Substitutions in a minibinder against a mannose-6-phosphate isomerase-like protein

The target is a cupin-superfamily mannose-6-phosphate isomerase-like protein from Actinomycetes.

Target sequence: MDKLPVDRSEVERFTLGADELTVLATSAQTGGAIFAVEIRMPPGGGVPVLHRHAPGEVYHVLAGEFSFYIGDGVSGAVRRVVAGVGDVVPLAGQTPHTIRNEGTTDAVAFVVHSPGAPMEGFSRAAAALAAAAGGTPAIEDVPRPRPAARHRDARPVRRGRHTPGQCRTVTTTLPKRSPESR

Starting binder sequence: MLTDEEIEEYAEEFLENPDDPKAIYRFSRVMIEVFPLISKGFGKISKSLFRAVKKFFKSYGIELEA

All structures here are computed, and every statement about binding is a prediction drawn from a modeled interface, not a measurement.

1. What does E65Y do near the binder's C-terminus? The starting design, our first reference, has no reliable placement on the target, so Glu65 has no assignable partners. Prediction: The mutant binds about as well as the reference, which stays. It too lacks a dependable placement, so little can be learned about tyrosine here.

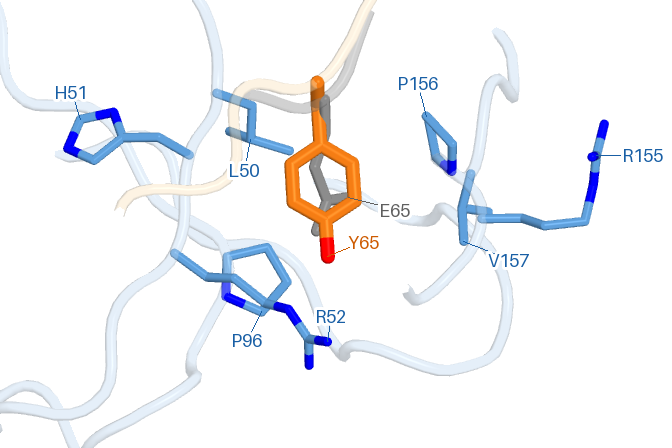
E65Y near target Leu50, His51, Arg52 and Pro96, with the old side chain gray, the new one orange and target residues blue. Dashes in these pictures mark polar contacts in a single prediction; the discussion ignores those that don't recur across predictions.

2. How does I38M/S59L fare? Binder Ile38 lies in helix 2 and Ser59 in helix 3, neither with known contacts. Prediction: This mutant is predicted to bind more tightly and becomes the reference. Met38 rests against target Val47, and Leu59 against target Pro145. Both new side chains may supply useful nonpolar surface, but their contributions cannot be separated.

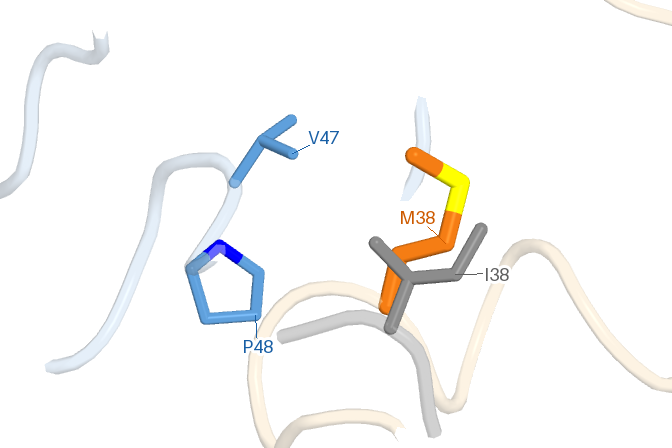
I38M, with target Val47 and Pro48.

3. What follows from E65L? In the reference, binder loop residue Glu65 forms a backbone-to-backbone hydrogen bond with target Leu50, contacts Leu50 and Pro96, and makes a salt bridge with Arg52. Prediction: Binding is tighter, and Leu65 is carried forward. The binder moves, keeping the hydrogen bond, while Leu65 lies against target Leu50, His51, Arg52 and Pro96. Nonpolar contact apparently outweighs the lost salt bridge.

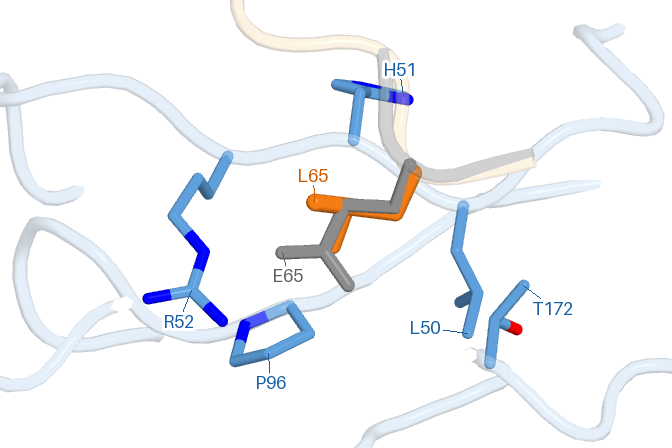
E65L, with the old binder laid onto the new pose, beside target Leu50, His51, Arg52 and Pro96.

4. What is the effect of I32A in helix 2? Binder Ile32 meets Leu129, Ala132 and Ala133 on a target helix. Prediction: The mutant is predicted to bind much more tightly, making it the new reference. Ala32 keeps only Leu129, but the binder resettles, its Ile24 reaching target Pro143 and Pro145 and its Met1 reaching Gly134. The smaller side chain may let the helices seat more comfortably.

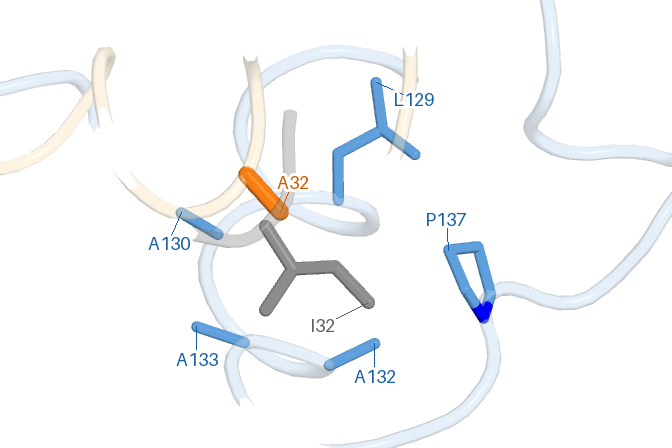
I32A, with target Leu129, Ala132 and Ala133.

5. And M1G, at the N-terminus? Binder Met1 leans on target Gly134. Prediction: Tighter binding is expected, so Gly1 joins the reference. Glycine has no lasting target contact. In the adjusted complex, binder Met38 gains target Leu16, while binder Ile45 leaves target Leu174. These contacts do not clearly explain the gain.

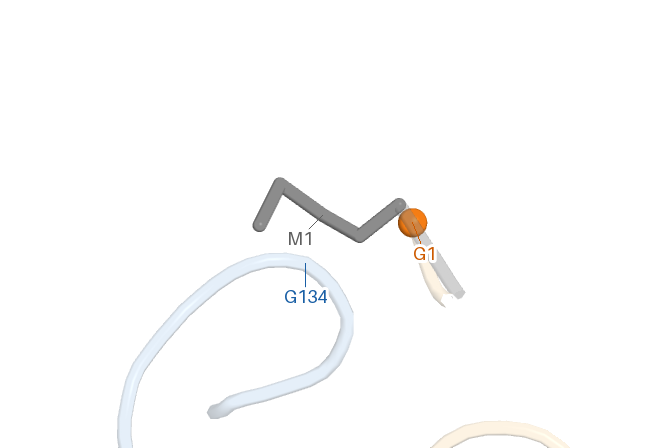
M1G, with target Gly134.

6. What happens with F35N? From helix 2, binder Phe35 covers target Phe122, Ala126 and Leu129. Prediction: The mutant binds much more weakly and is set aside. The binder adopts another orientation, in which Asn35 only grazes target Gly17. A small polar amide probably cannot replace an aromatic ring on this hydrophobic helix face.

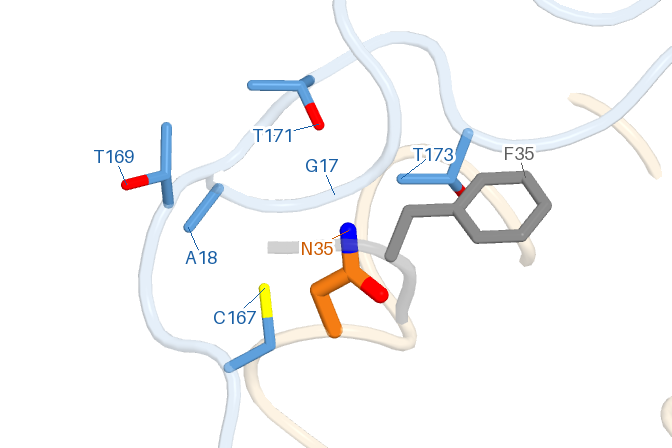
F35N, with the old binder laid onto the new pose, near target Gly17 and Ala18.

7. How does Y60H compare? Binder Tyr60, in helix 3, touches target Phe122, Ala125 and Pro143. Prediction: Much weaker binding is expected, and tyrosine stays. His60 retains only Phe122, and binder Ile24 and Arg29 lose their contacts with target prolines. The smaller, more polar ring likely covers too little of the patch.

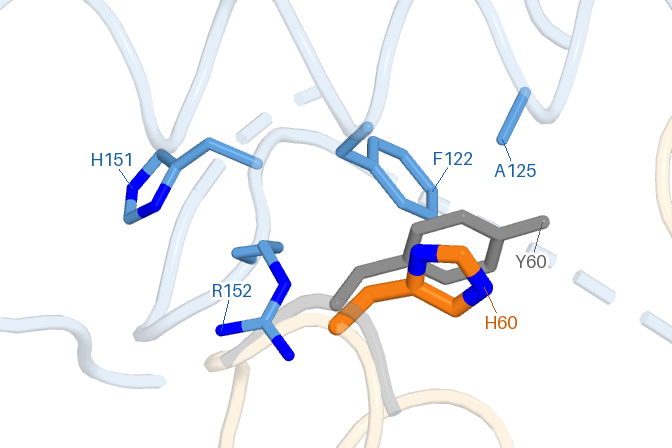
Y60H, with the old binder laid onto the new pose, beside target Phe122 and Ala125.

8. What comes of M38A/K40R in helix 2? Binder Met38 sits against target Leu16 and Val47, while Lys40 just brushes target Pro48. Prediction: The pair is predicted to bind much more weakly and is not kept. Ala38 makes only glancing contact with Pro48, Arg40 finds no regular partner, and binder Phe35 slips off target Leu129. Losing methionine's reach is a plausible cause, though neither substitution is tested alone.

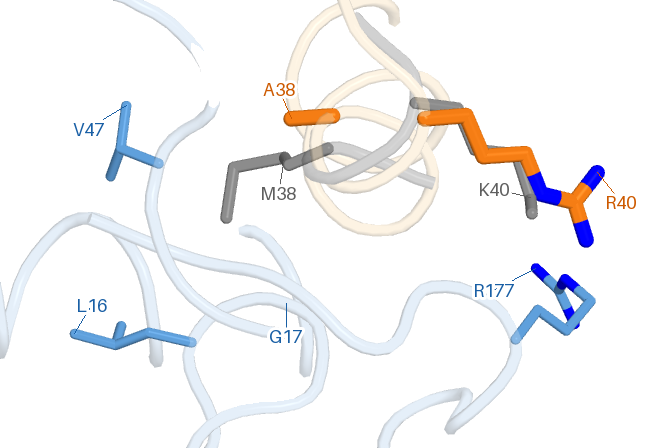
M38A/K40R, with target Leu16, Gly17 and Val47.

9. What does S28I bring to helix 2? Binder Ser28 adjoins target Leu129 and Val142. Prediction: Binding is much weaker, leaving the reference unchanged. Ile28 meets target Pro137 instead, and neighboring binder residues Ile24, Tyr25 and Arg29 each lose a contact. The branched side chain may be too bulky for this spot, despite its nonpolar surroundings.

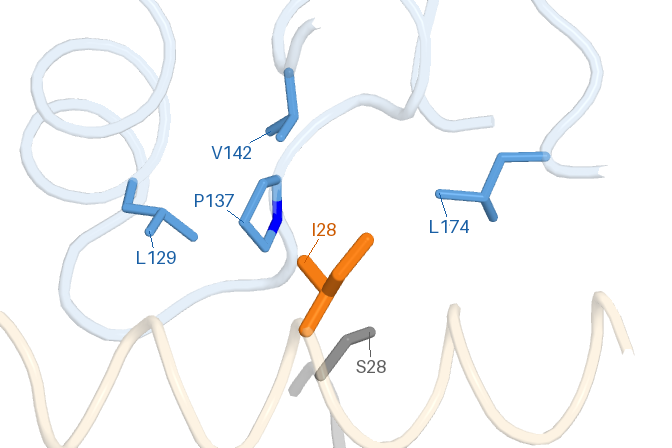
S28I, with target Leu129, Pro137 and Val142.

10. Does D19V make a difference? Binder Asp19, in the loop after helix 1, lightly touches target Pro145. Prediction: This mutant is expected to bind much more weakly, so aspartate is retained. Val19 has no consistent target partner, and the repositioned binder trades several contacts for others. So slight an original contact hardly explains the drop; aspartate may help shape the binder's own loop.

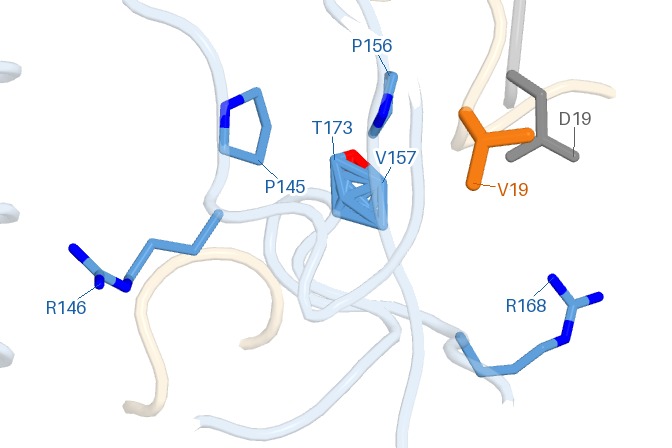
D19V, with target Pro145 and Arg146 among the residues drawn.

11. How does Y25E/F56S turn out? Binder Tyr25, in helix 2, contacts target Val142, and Phe56, in helix 3, contacts target Leu129 and Pro143. Prediction: The mutant binds much more weakly and is discarded. The binder docks differently, with Glu25 skimming target Ala132 and Ser56 making no sustained contact. Replacing two aromatic rings with polar groups probably removes needed hydrophobic surface, but each substitution's share is unknown.

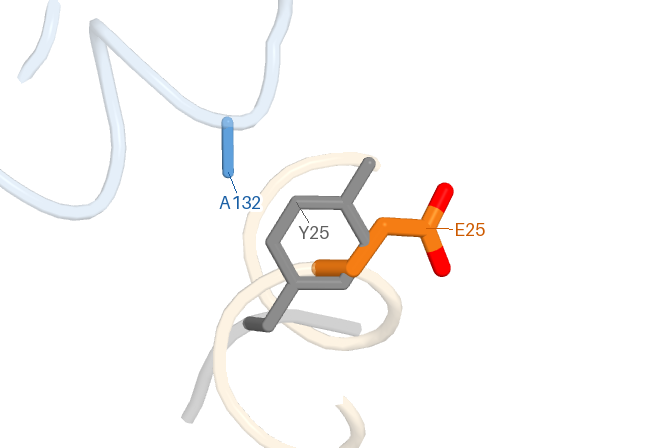
Y25E, with the old binder laid onto the new pose, near target Ala132.

12. What is the result of F57D in helix 3? Binder Phe57 rests against target Phe122. Prediction: Far weaker binding is expected, and the reference stands. The mutant can no longer be placed reliably on the target. A short, charged side chain is presumably a poor partner for Phe122, and it may also disturb the binder's fold.

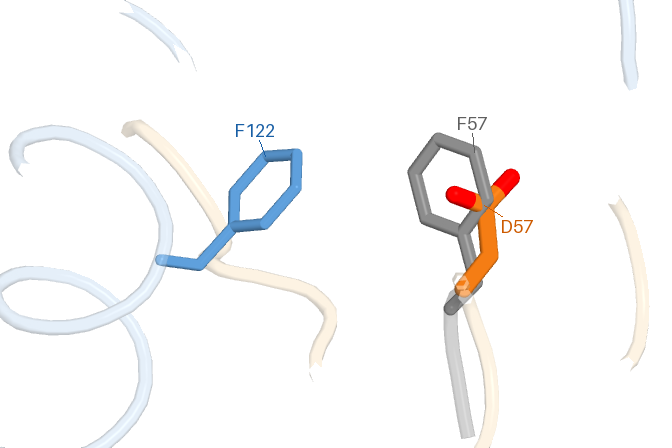
F57D, with the mutant laid onto the reference pose, beside target Phe122.

13. What about F57Y, at the same contact between binder Phe57 and target Phe122? Prediction: Binding is essentially unchanged, and the reference keeps phenylalanine. The binder moves, but Tyr57 still meets Phe122. Together with the aspartate mutant, this suggests that the ring matters and an added hydroxyl is tolerated.

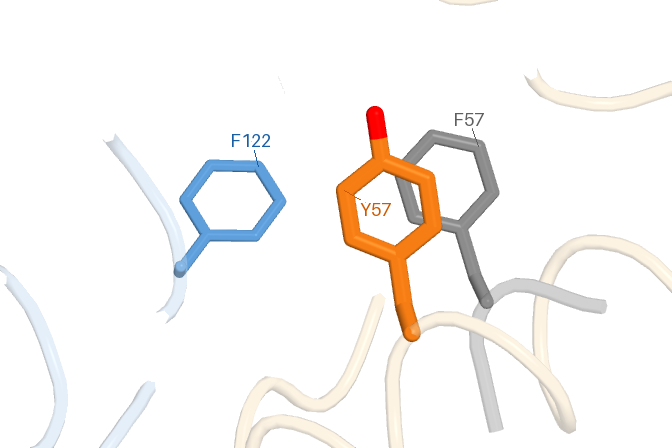
F57Y, with target Phe122.

14. What does P36W do in helix 2? Binder Pro36 lies against target Ala130. Prediction: The mutant is predicted to bind much more weakly, so proline remains. Trp36 has only marginal contact with target Gly17, while binder Ser28 loses target Val142 and binder Met38 loses target Leu16. The large ring may not fit beside Ala130, or proline may set a useful helix shape.

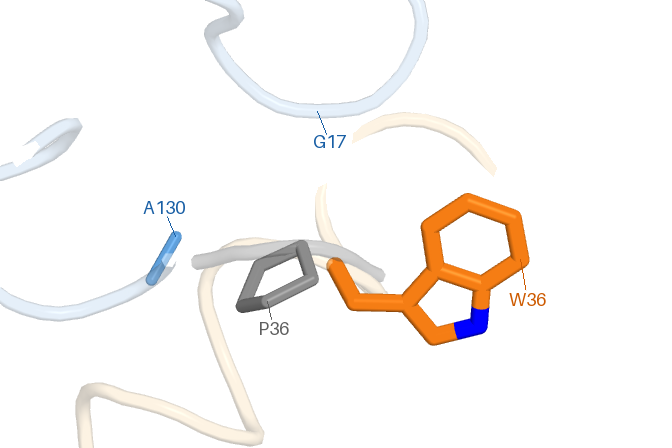
P36W, with target Gly17 and Ala130.

15. Where does L65M lead? Binder Leu65 shares a backbone hydrogen bond with target Leu50 and contacts Leu50, His51, Arg52 and Pro96. Prediction: The mutant binds about as tightly as the reference, which keeps leucine. Met65 preserves all these interactions, suggesting that either nonpolar side chain suits the site.

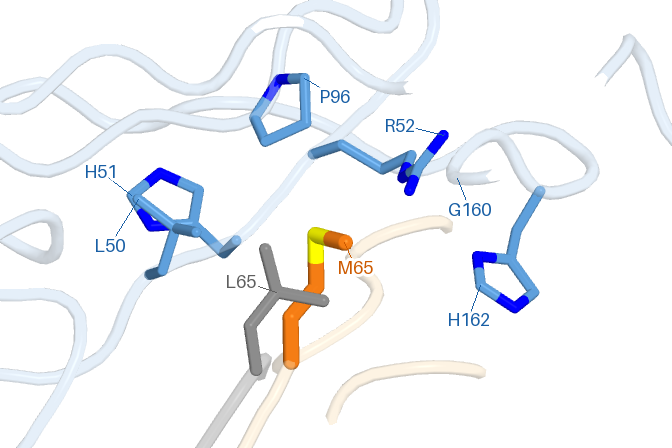
L65M, with target Leu50, His51, Arg52 and Pro96.

16. How does F14Y in helix 1 fare? Binder Phe14 has no persistent contact with the target. Prediction: It is predicted to bind more tightly and becomes the reference. Tyr14 reaches target Leu129, as does binder Phe27, and binder Ser28 gains target Ala132 and Ala133. Binder Ile24 and Tyr25 give up their contacts with target Val142, Pro143 and Pro145. The hydroxyl may favor a position centered more closely on the target helix.

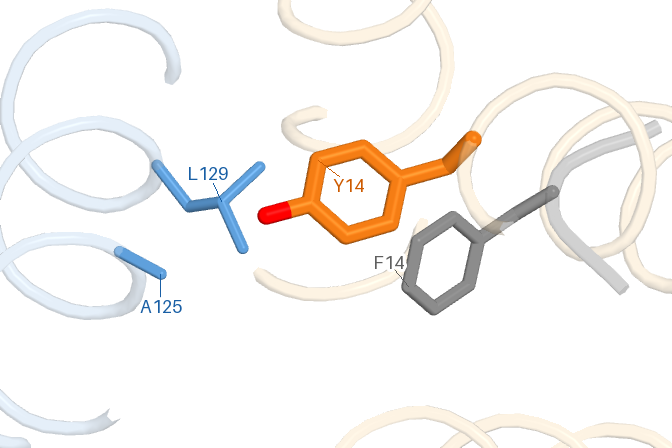
F14Y, with the old binder laid onto the new pose, beside target Ala125 and Leu129.

The best design overall carries M1G/F14Y/I32A/I38M/S59L/E65L. It has a confidently modeled interface and is predicted to bind much more tightly than the starting design.

Final binder sequence: GLTDEEIEEYAEEYLENPDDPKAIYRFSRVMAEVFPLMSKGFGKISKSLFRAVKKFFKLYGIELLA

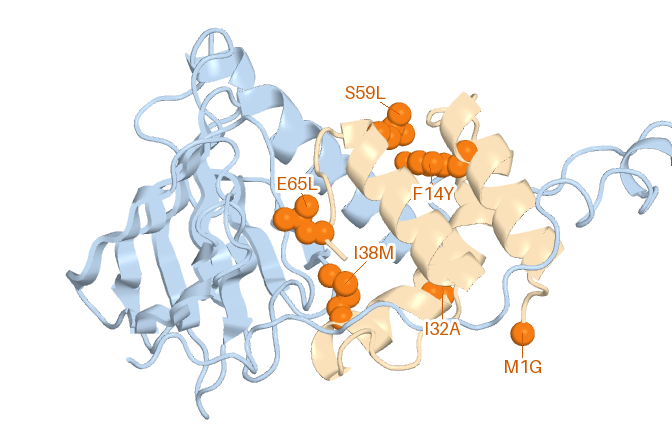
The whole final complex, with the target pale blue, the binder pale orange and side chains that differ from the start as orange spheres.

What does this target want from a binder? The predictions favor aromatic cover for the target helix running from Phe122 to Ala133. Binder Tyr14, Phe27, Phe35 and Phe56 gather around target Leu129, while binder Phe56, Phe57, Tyr60 and Ile62 meet target Phe122. Single substitutions support phenylalanine at binder position 35, tyrosine at 14 and 60, and either ring at 57. Nearby, the compact Ser28, Ala32 and Pro36 are favored over the larger alternatives tried.

The target's Val47 to His53 loop is the other main surface. Binder Met38, Phe42 and Leu64 give it nonpolar contacts, and binder Glu63 and Leu65 form backbone hydrogen bonds with target Arg52 and Leu50, respectively. Leucine or methionine suits binder position 65. Farther along the target, Thr171 meets binder Phe50, which no mutant tests.

The predictions also favor keeping binder Gly1 and Asp19, for reasons the contacts leave unclear. They argue against smaller polar or charged replacements for the aromatic side chains at 35, 57 and 60, against added bulk at 28, 32 and 36, and against the paired substitutions M38A/K40R and Y25E/F56S.